# Reading a minibinder interface on a NirD/YgiW/YdeI protein

The surface this binder covers is built mostly from β-strands. It offers exposed backbone and a lysine in one region, and aliphatic and aromatic side chains in another, including a phenylalanine in a loop. It belongs to our target, a NirD/YgiW/YdeI family stress tolerance protein from Thioalkalivibrio sp.

Target sequence: MTKTNALILTSLLALSAAAPLHADDATTKTVGEVYEERAALEGQQVMVQGEVVKVNAGIMQRNFIHVQDGSGDVLHETNNLVITSQDVAAVGDSVHVTGTVVVDHDLGFGYFYPVLVEEASVTVAE

The binder has 74 residues and meets the target through its second and third helices and the loop that follows.

Starting sequence: RKEEIERLVEDFEERIEDADLEEESRITRNFVDDIMRIREENSDLSEEERRLIRRAIRMALYYAMSPPRKRRRQ

In silico complex, binder last:
């Protein structure tokens, strides 16, 4: 009769042991997770995998690349992650993006954007 | 200077509306380059001209940061 309590505790312990204590370079996140967790991720490196859906090259000496991975919420536009990079990519590329999360960042002239991944390395996977 | 800035903005607005993704990128880059050139080449801009430049760049950034639209590019 007192046997079921141990199973609940065991599942919680297993979850805590999987914490990403060993991944200091970049934490793998989905597009939606970057938006959701942006306050905790600010200033930290993340890795995101997705498809390039839009590119604006050479805007004030930076490339602006839009990446989507099917996560997030289209209605709140949390499915579309903008990154800045000196690397090139094309619409349709599958990419691995590693860069620094910035929040409420002034892109210039008082244009604030809620979240982006700045100074990213972009590697085409396909 | 004001007239040149206003003309660049009007031309951008007309061209960007129907651009596909590749054209949108090129039009936006060229527009930003032209506006920034005016800012850099003129040390005596009025407050009105500086406000127009600021507004023009923010408009360009709005387009550059907006997610892609599917309607007219299919």
């Amino acid at each position: 009769m007192t046997k079921t309590n141990a199973l609940i505790l065991t599942s919680l312990l297993a979850l805590s042991a999987a914490a990403p204590l060993h991944a200091d370079d970049a934490t793998t996140k989905t597009v939606g997770e970057v938006y959701e967790e942006r306050a905790a991720l600010e200033g930290q490196q993340v890795m995101v995998q997705g498809e390039v859906v839009k590119v604006n090259a050479g805007i004030m000496q930076r490339n602006f690349i839009h990446v989507q991975d099917g996560s997030g919420d289209v209605l709140h536009e949390t499915n579309n992650l903008v990154i800045t990079s000196q690397d090139v990519a094309a619409v349709g590329d599958s990419v691995h993006v590693t860069g620094t999360v910035v929040v409420d960042h002034d892109l210039g002239f008082g244009y604030f954007y809620p979240v982006l991944v700045e100074e990213a390395s972009v590697t085409v996977a396909e | 200077r004001k007239e040149e800035i206003e003309r660049l903005v009007e031309d951008f607005e007309e061209r960007i509306e129907d651009a596909d993704l590749e054209e949108e990128s090129r039009i936006t880059r060229n527009f930003v380059d032209d506006i920034m050139r005016i800012r850099e080449e003129n040390s005596d801009l009025s407050e009105e001209e500086r406000r127009l430049i600021r507004r023009a760049i923010r408009m360009a950034l709005y387009y550059a940061m907006s997610p892609p639209r599917k309607r007219r590019r299919q």

All structures and outcomes here are computed rather than measured, so however plausible, they remain predictions. Each variant is made from, and compared with, the best design so far, the incumbent. Mutations are always in the binder, and target residues are identified as such.

## L21M/Y62M/P68L

Problem: L21 in helix 2 rests on target K54, Y62 in helix 3 on target Y111, and loop residue P68 on target V53 and K54. Tell me plainly: is L21M/Y62M/P68L predicted to help or harm binding?

Solution: Neither, really, so the incumbent stays. Both methionines keep the old partners, and M21 adds target V91, while L68 only grazes the proline's site. Small gains and losses may cancel.

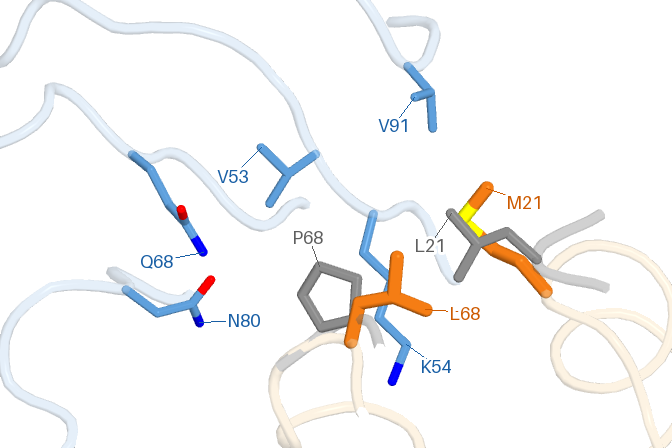
L21M and P68L near target V53, K54 and V91, with old side chains gray, new ones orange and target residues blue. Dashes in these pictures mark polar contacts in a single prediction; some don't hold up in repeat predictions, and the text doesn't count them.

## E24D/P68E

Problem: E24 in helix 2 forms a salt bridge with target K54, and P68 lies against target V53 and K54. Would E24D/P68E be expected to bind better or worse than the incumbent?

Solution: Worse. D24 loses the bridge and merely brushes target N56, and E68 finds no lasting partner. Aspartate is probably too short to reach the lysine, though losing the proline's packing may also matter.

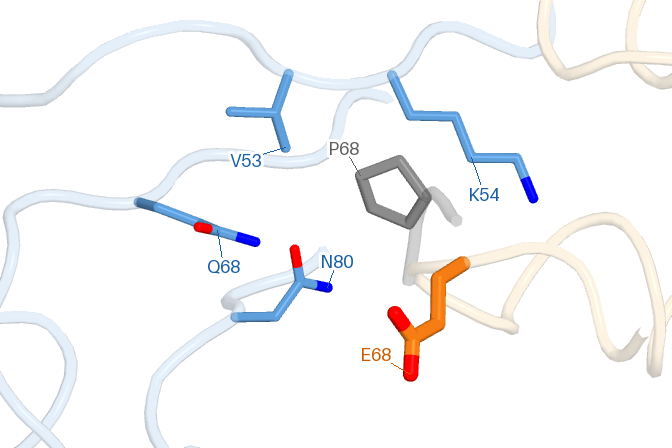
P68E beside target V53, K54, Q68 and N80.

## R29K/I57M

Problem: R29 in helix 2 touches target G58, and I57 in helix 3 meets target M60 and F109. Might R29K/I57M be expected to bind more poorly?

Solution: No; it is predicted to bind better, and becomes the incumbent. Both new residues keep the same partners, while S25 loses its hydrogen bond to target A57 and T28 leaves target I59. These contacts do not explain the gain, and neither mutation can claim it alone.

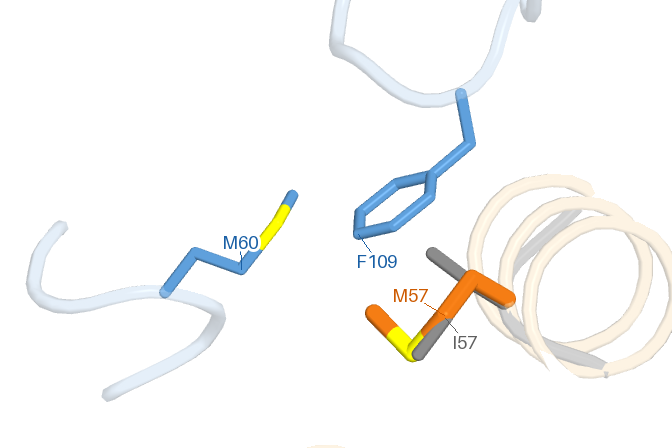
I57M beside target M60 and F109.

## L21W/V32S/Y63Q

Problem: L21 contacts target K54, V32 in helix 2 contacts target I59, and Y63 in helix 3 hydrogen-bonds through its backbone to target K54. Does L21W/V32S/Y63Q retain, exceed or fall short of the incumbent's predicted binding?

Solution: It falls short. Q63 keeps the backbone bond, but W21 has no stable contact and S32 scarcely reaches target I59 and M60. Binder M36, R39 and R54 all leave target F109, so reduced nonpolar packing is a plausible cause.

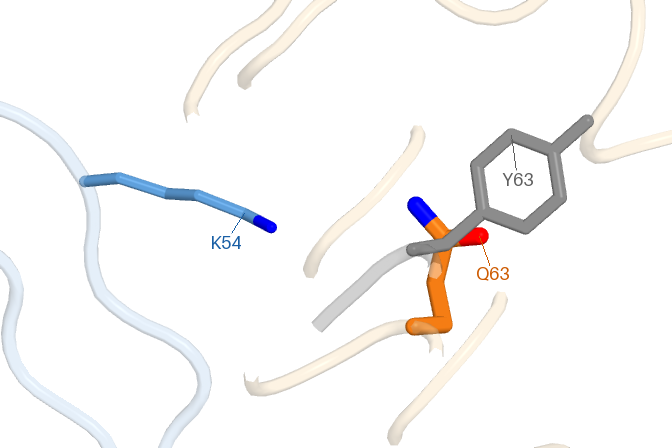
Y63Q beside target K54.

## R54Q/Y63W

Problem: R54 in helix 3 leans on target F109, and the backbone of Y63 bonds to target K54. Does R54Q/Y63W sacrifice predicted binding strength?

Solution: No, strength is preserved, and the incumbent stays. Q54 keeps the packing and adds a hydrogen bond to the backbone of target F109, without evident benefit. W63 retains its bond, presumably because a main-chain interaction asks little of the side chain.

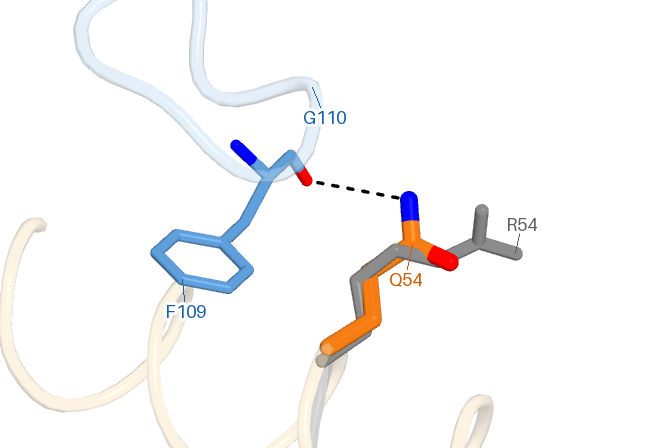
R54Q beside target F109 and G110.

## R39K/L61E

Problem: R39 in helix 2 touches target F109, while L61 in helix 3 sits among target M60, L107 and Y111. Should we expect R39K/L61E to help or harm binding?

Solution: It harms predicted binding greatly. E61 gains a salt bridge with target R62 but loses target Y111, and binder M36, K39 and M57 lose target F109. Placing a carboxylate among hydrophobic groups probably costs more in lost hydration than the bridge repays.

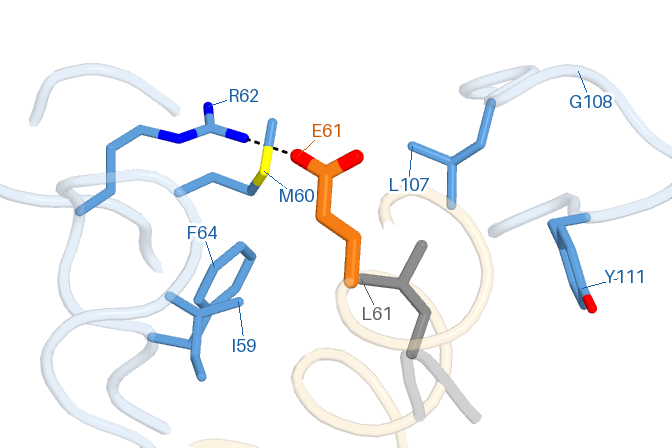
L61E among target M60, R62, L107 and Y111.

## Y62K/A64V

Problem: Y62 lies against target Y111. A64 in helix 3 touches target N56 and bonds through its backbone to target H66. Is Y62K/A64V predicted to bind better or worse than the incumbent?

Solution: Better, and both mutations carry forward. K62 still meets target Y111, while V64 keeps alanine's contacts and adds target I59 and F64. That extra packing may help in this setting, though its effect cannot be separated from that of Y62K.

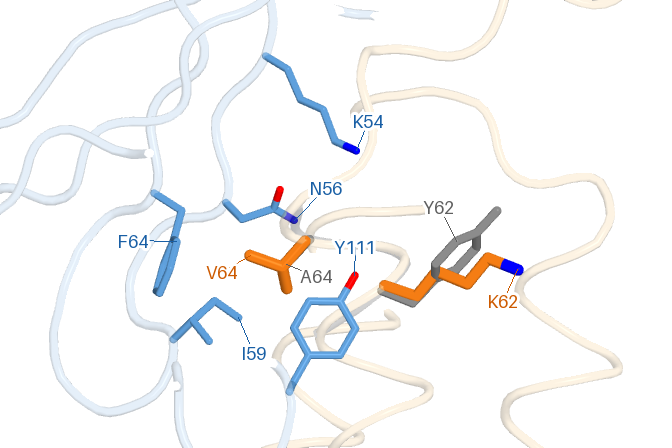
A64V and Y62K with target N56, I59, F64 and Y111.

## T28H/M65V

Problem: T28 in helix 2 grazes target N56. M65 in helix 3 nestles among target F64, V82, L107, Y111 and Y113. Might we expect poorer binding from T28H/M65V?

Solution: Yes, poorer binding is expected. H28 has no settled partner. V65 keeps methionine's neighbours, but its short, branched side chain may fill the pocket less well. Binder L21 and E24 also disengage from target K54, which costs the salt bridge.

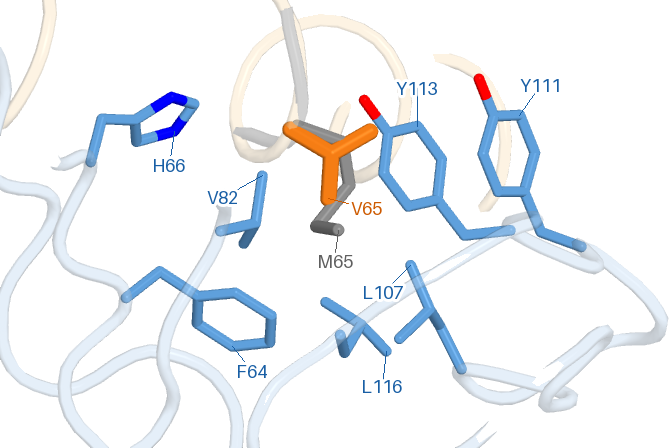
M65V among target F64, V82, L107, Y111 and Y113.

## T28V/L61F

Problem: T28 hardly reaches target N56, and L61 now rests only on target Y111. Determine whether T28V/L61F retains, exceeds or falls short of the incumbent's modelled binding.

Solution: It retains it, and the incumbent stays. F61 adds target M60 and L107, while V28 just brushes target I59. The site seems to accommodate a ring, but broader contact brings this pair no clear gain.

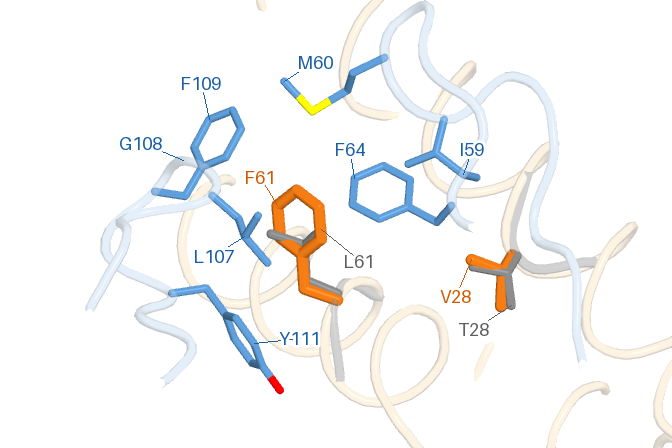
L61F and T28V with target I59, M60, L107 and Y111.

## S25F/V64Q

Problem: S25 in helix 2 hydrogen-bonds to the backbone of target V55, and V64 fits against target N56, I59 and F64. Does S25F/V64Q give up computed binding strength?

Solution: Yes, a great deal. F25 trades the hydrogen bond for contact with target N56, A57 and I59, and Q64 keeps valine's neighbours. The ring may crowd the strand, and a polar amide probably suits the nonpolar patch poorly.

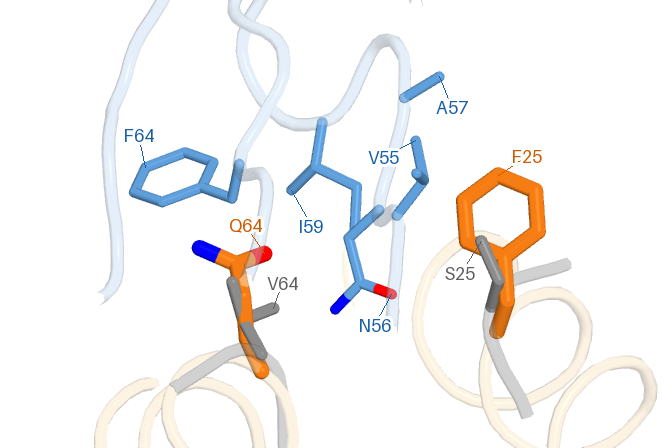
V64Q and S25F with target V55, N56, A57, I59 and F64.

## L61V/V64I

Problem: L61 touches target Y111, and V64 touches target N56, I59 and F64. Plainly, is L61V/V64I predicted to help or harm binding?

Solution: The prediction is harm. V61 adds target L107 and I64 adds a backbone hydrogen bond to target N56, so the local contacts do not explain it. Farther away, binder M36 and R39 lose target F109, perhaps because a shorter residue at 61 changes how the helices sit.

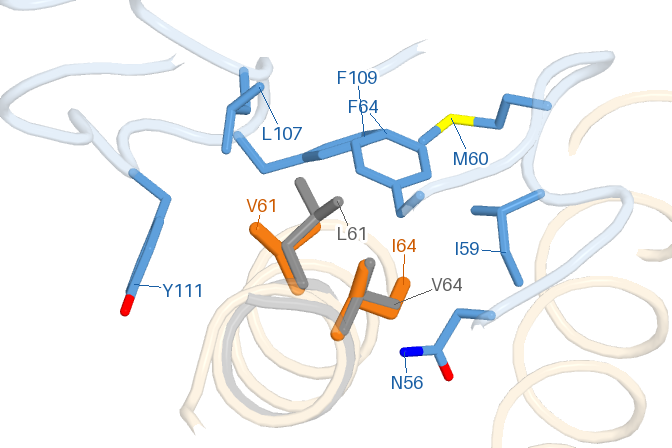
V64I and L61V with target N56, I59, F64, L107 and Y111.

## M57V/M65Y

Problem: M57 contacts target F109, and M65 occupies the pocket of target F64, V82, L107, Y111 and Y113. Would you expect M57V/M65Y to bind better or worse than the incumbent?

Solution: Worse, by prediction. V57 still meets target F109, but binder M36 and R39 do not, and both Y65 and R58 lose target Y111. A rigid tyrosine may fit less well than flexible methionine, although the shorter V57 could contribute.

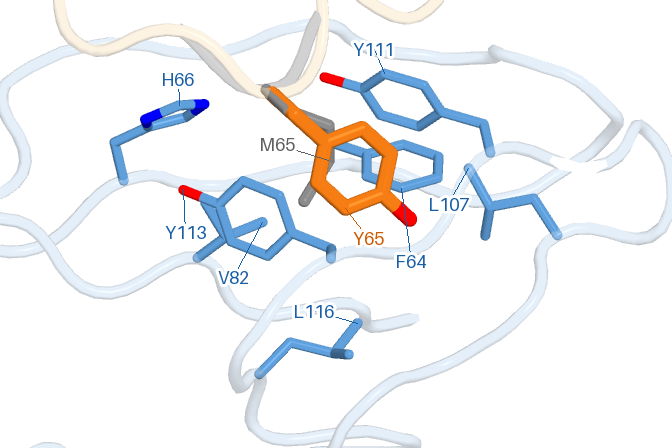
M65Y among target F64, V82, L107, Y111 and Y113.

## R1P/L21D/L61F

Problem: R1, at the binder's N-terminus, has no lasting target contact. L21 touches target K54, and L61 touches target Y111. Does R1P/L21D/L61F match, exceed or fall short of the incumbent's predicted binding?

Solution: It exceeds it and becomes the incumbent. F61 spreads across target M60, L107, G108 and Y111, while P1 and D21 make no stable contact. It is tempting to credit the ring, but L61F brought no gain alongside T28V. The accompanying mutations probably matter, in ways the contacts do not reveal.

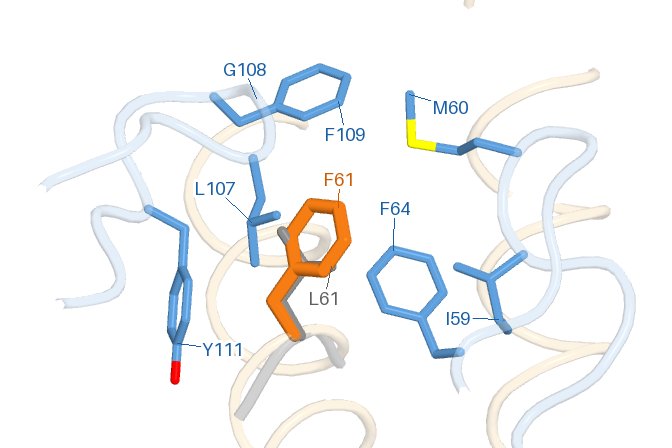
L61F among target M60, L107, G108 and Y111.

## R39L/K62H

Problem: R39 rests on target F109, and K62 now only skims target Y111. Might R39L/K62H be expected to weaken binding?

Solution: No; predicted binding is similar, and the incumbent stays. L39 keeps the packing and H62 remains peripheral, suggesting that neither positive charge is essential. Binder R58 loses its hydrogen bond to target F109 with no clear net cost.

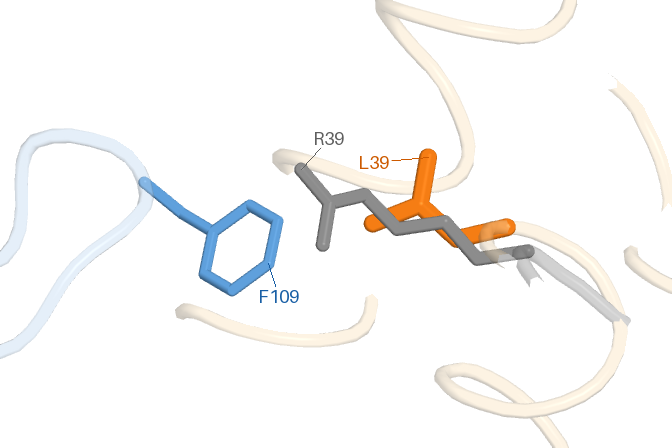
R39L beside target F109.

## S25A/V64A

Problem: S25 bonds to the backbone of target V55, and V64 lies against target N56, I59 and F64. Does S25A/V64A sacrifice modelled binding strength?

Solution: No, strength is preserved, and the incumbent remains. Both alanines touch target N56, giving up the bond to target V55 and the packing against target I59 and F64. New hydrogen bonds, from E24 to target N56 and from the M65 backbone to target Y113, may compensate.

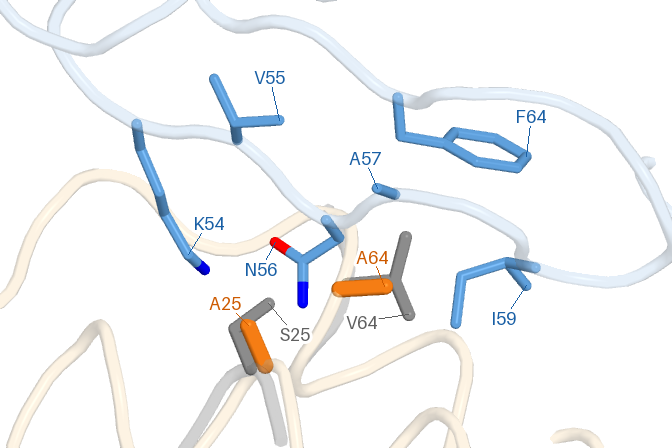
V64A and S25A with target V55, N56, I59 and F64.

## R58Y/V64Q

Problem: R58 in helix 3 lies along target F109, G110 and Y111 and bonds to the backbone of target F109. V64 meets target N56, I59 and F64. Tell me whether R58Y/V64Q is expected to help or harm binding.

Solution: It harms predicted binding. Y58 leaves target F109 and bonds to the backbone of target G110 instead. Q64 again puts an amide against nonpolar groups. Both variants carrying V64Q lose ground, which casts suspicion on it without isolating it.

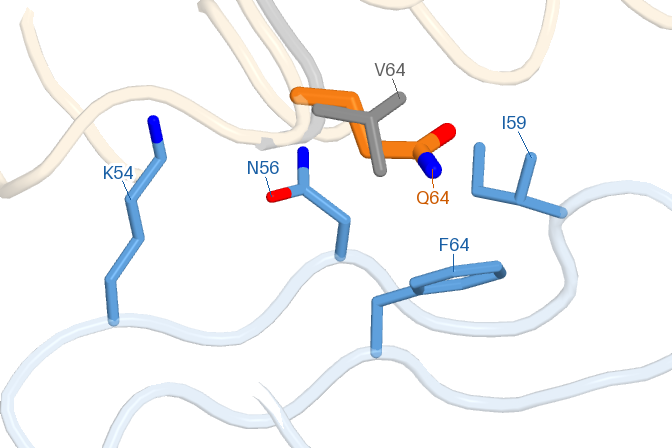
V64Q beside target K54, N56, I59 and F64.

## R39A/K62Y/V64I

Problem: R39 touches target F109, K62 grazes target Y111, and V64 contacts target N56, I59 and F64. Is R39A/K62Y/V64I predicted to bind better or worse than the incumbent?

Solution: Neither; it is about the same, and is not carried forward. A39 loses its contact, Y62 stays marginal, and I64 reproduces valine's interactions. Isoleucine thus seems acceptable, making L61V the likelier cause of the earlier L61V/V64I loss.

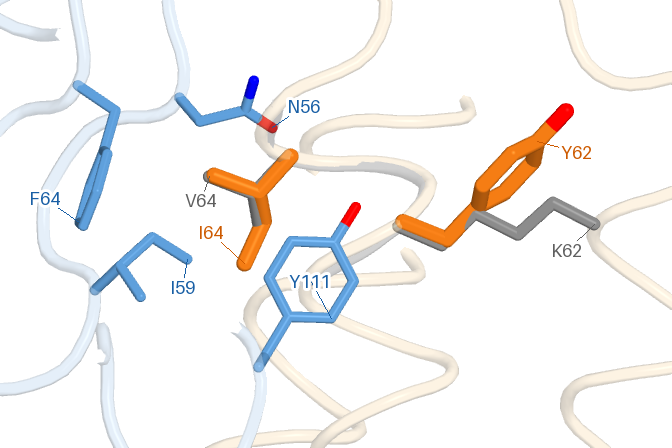
V64I and K62Y with target N56, I59, F64 and Y111.

## E24D/R58L

Problem: E24 pairs with target K54. R58 runs along target F109, G110 and Y111, bonding to the phenylalanine's backbone. Might E24D/R58L be expected to bind more poorly?

Solution: Yes, poorer binding is predicted. D24 again loses the salt bridge, and L58 touches target F109 and Y111 without the hydrogen bond. Since R39L/K62H tolerates losing that bond, the missing bridge or leucine's shorter reach is the likelier cause.

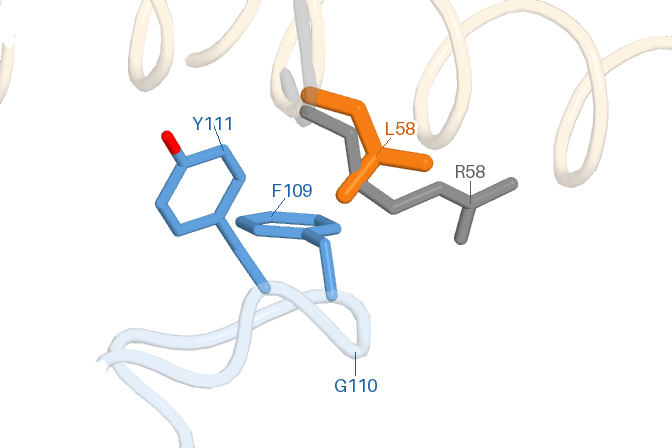
R58L beside target F109, G110 and Y111.

## What this target wants from a binder

The best design is the R1P/L21D/L61F variant, which also inherits R29K/I57M and Y62K/A64V. It is predicted to bind far better than the start, with a confidently modelled interface.

Final sequence: PKEEIERLVEDFEERIEDADDEEESRITKNFVDDIMRIREENSDLSEEERRLIRRAMRMAFKYVMSPPRKRRRQ

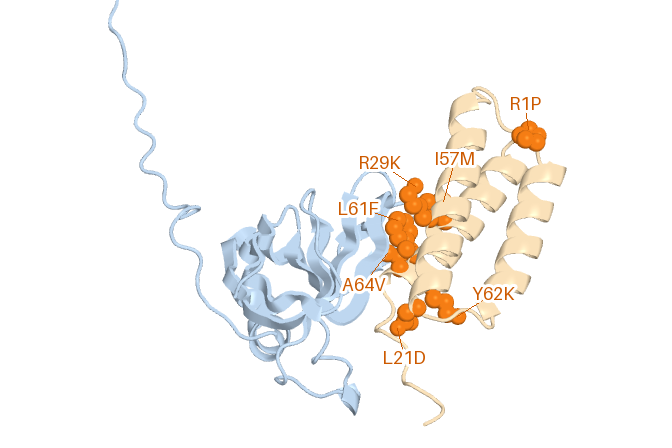
The final complex, with the target pale blue, the binder pale orange and side chains that differ from the start as orange spheres.

The predictions favor a hydrophobic face on helix 3. They prefer phenylalanine or leucine at 61, against target M60, L107 and Y111, and methionine at 65, in the pocket around target F64, V82 and Y113. Position 64 suits a compact nonpolar residue: valine, with alanine and isoleucine tolerated in some combinations. Binder M57 and R58 cover target F109, assisted by binder M36 and R54.

Along the strand bearing target K54, the predictions favor glutamate at 24 for the salt bridge and a small residue at 25. The binder's backbone at 63, 64 and 66 supplies hydrogen bonds, and its P68 adds packing. Positions 39 and 62 accept varied side chains.

The predictions disfavor glutamate or valine at 61, glutamine at 64, valine or tyrosine at 65, aspartate at 24, phenylalanine at 25, and leucine or tyrosine at 58. Each appears only alongside other mutations, so these preferences are inferences. Together they suggest choosing side chains for shape and polarity, since an added contact does not by itself improve predicted binding.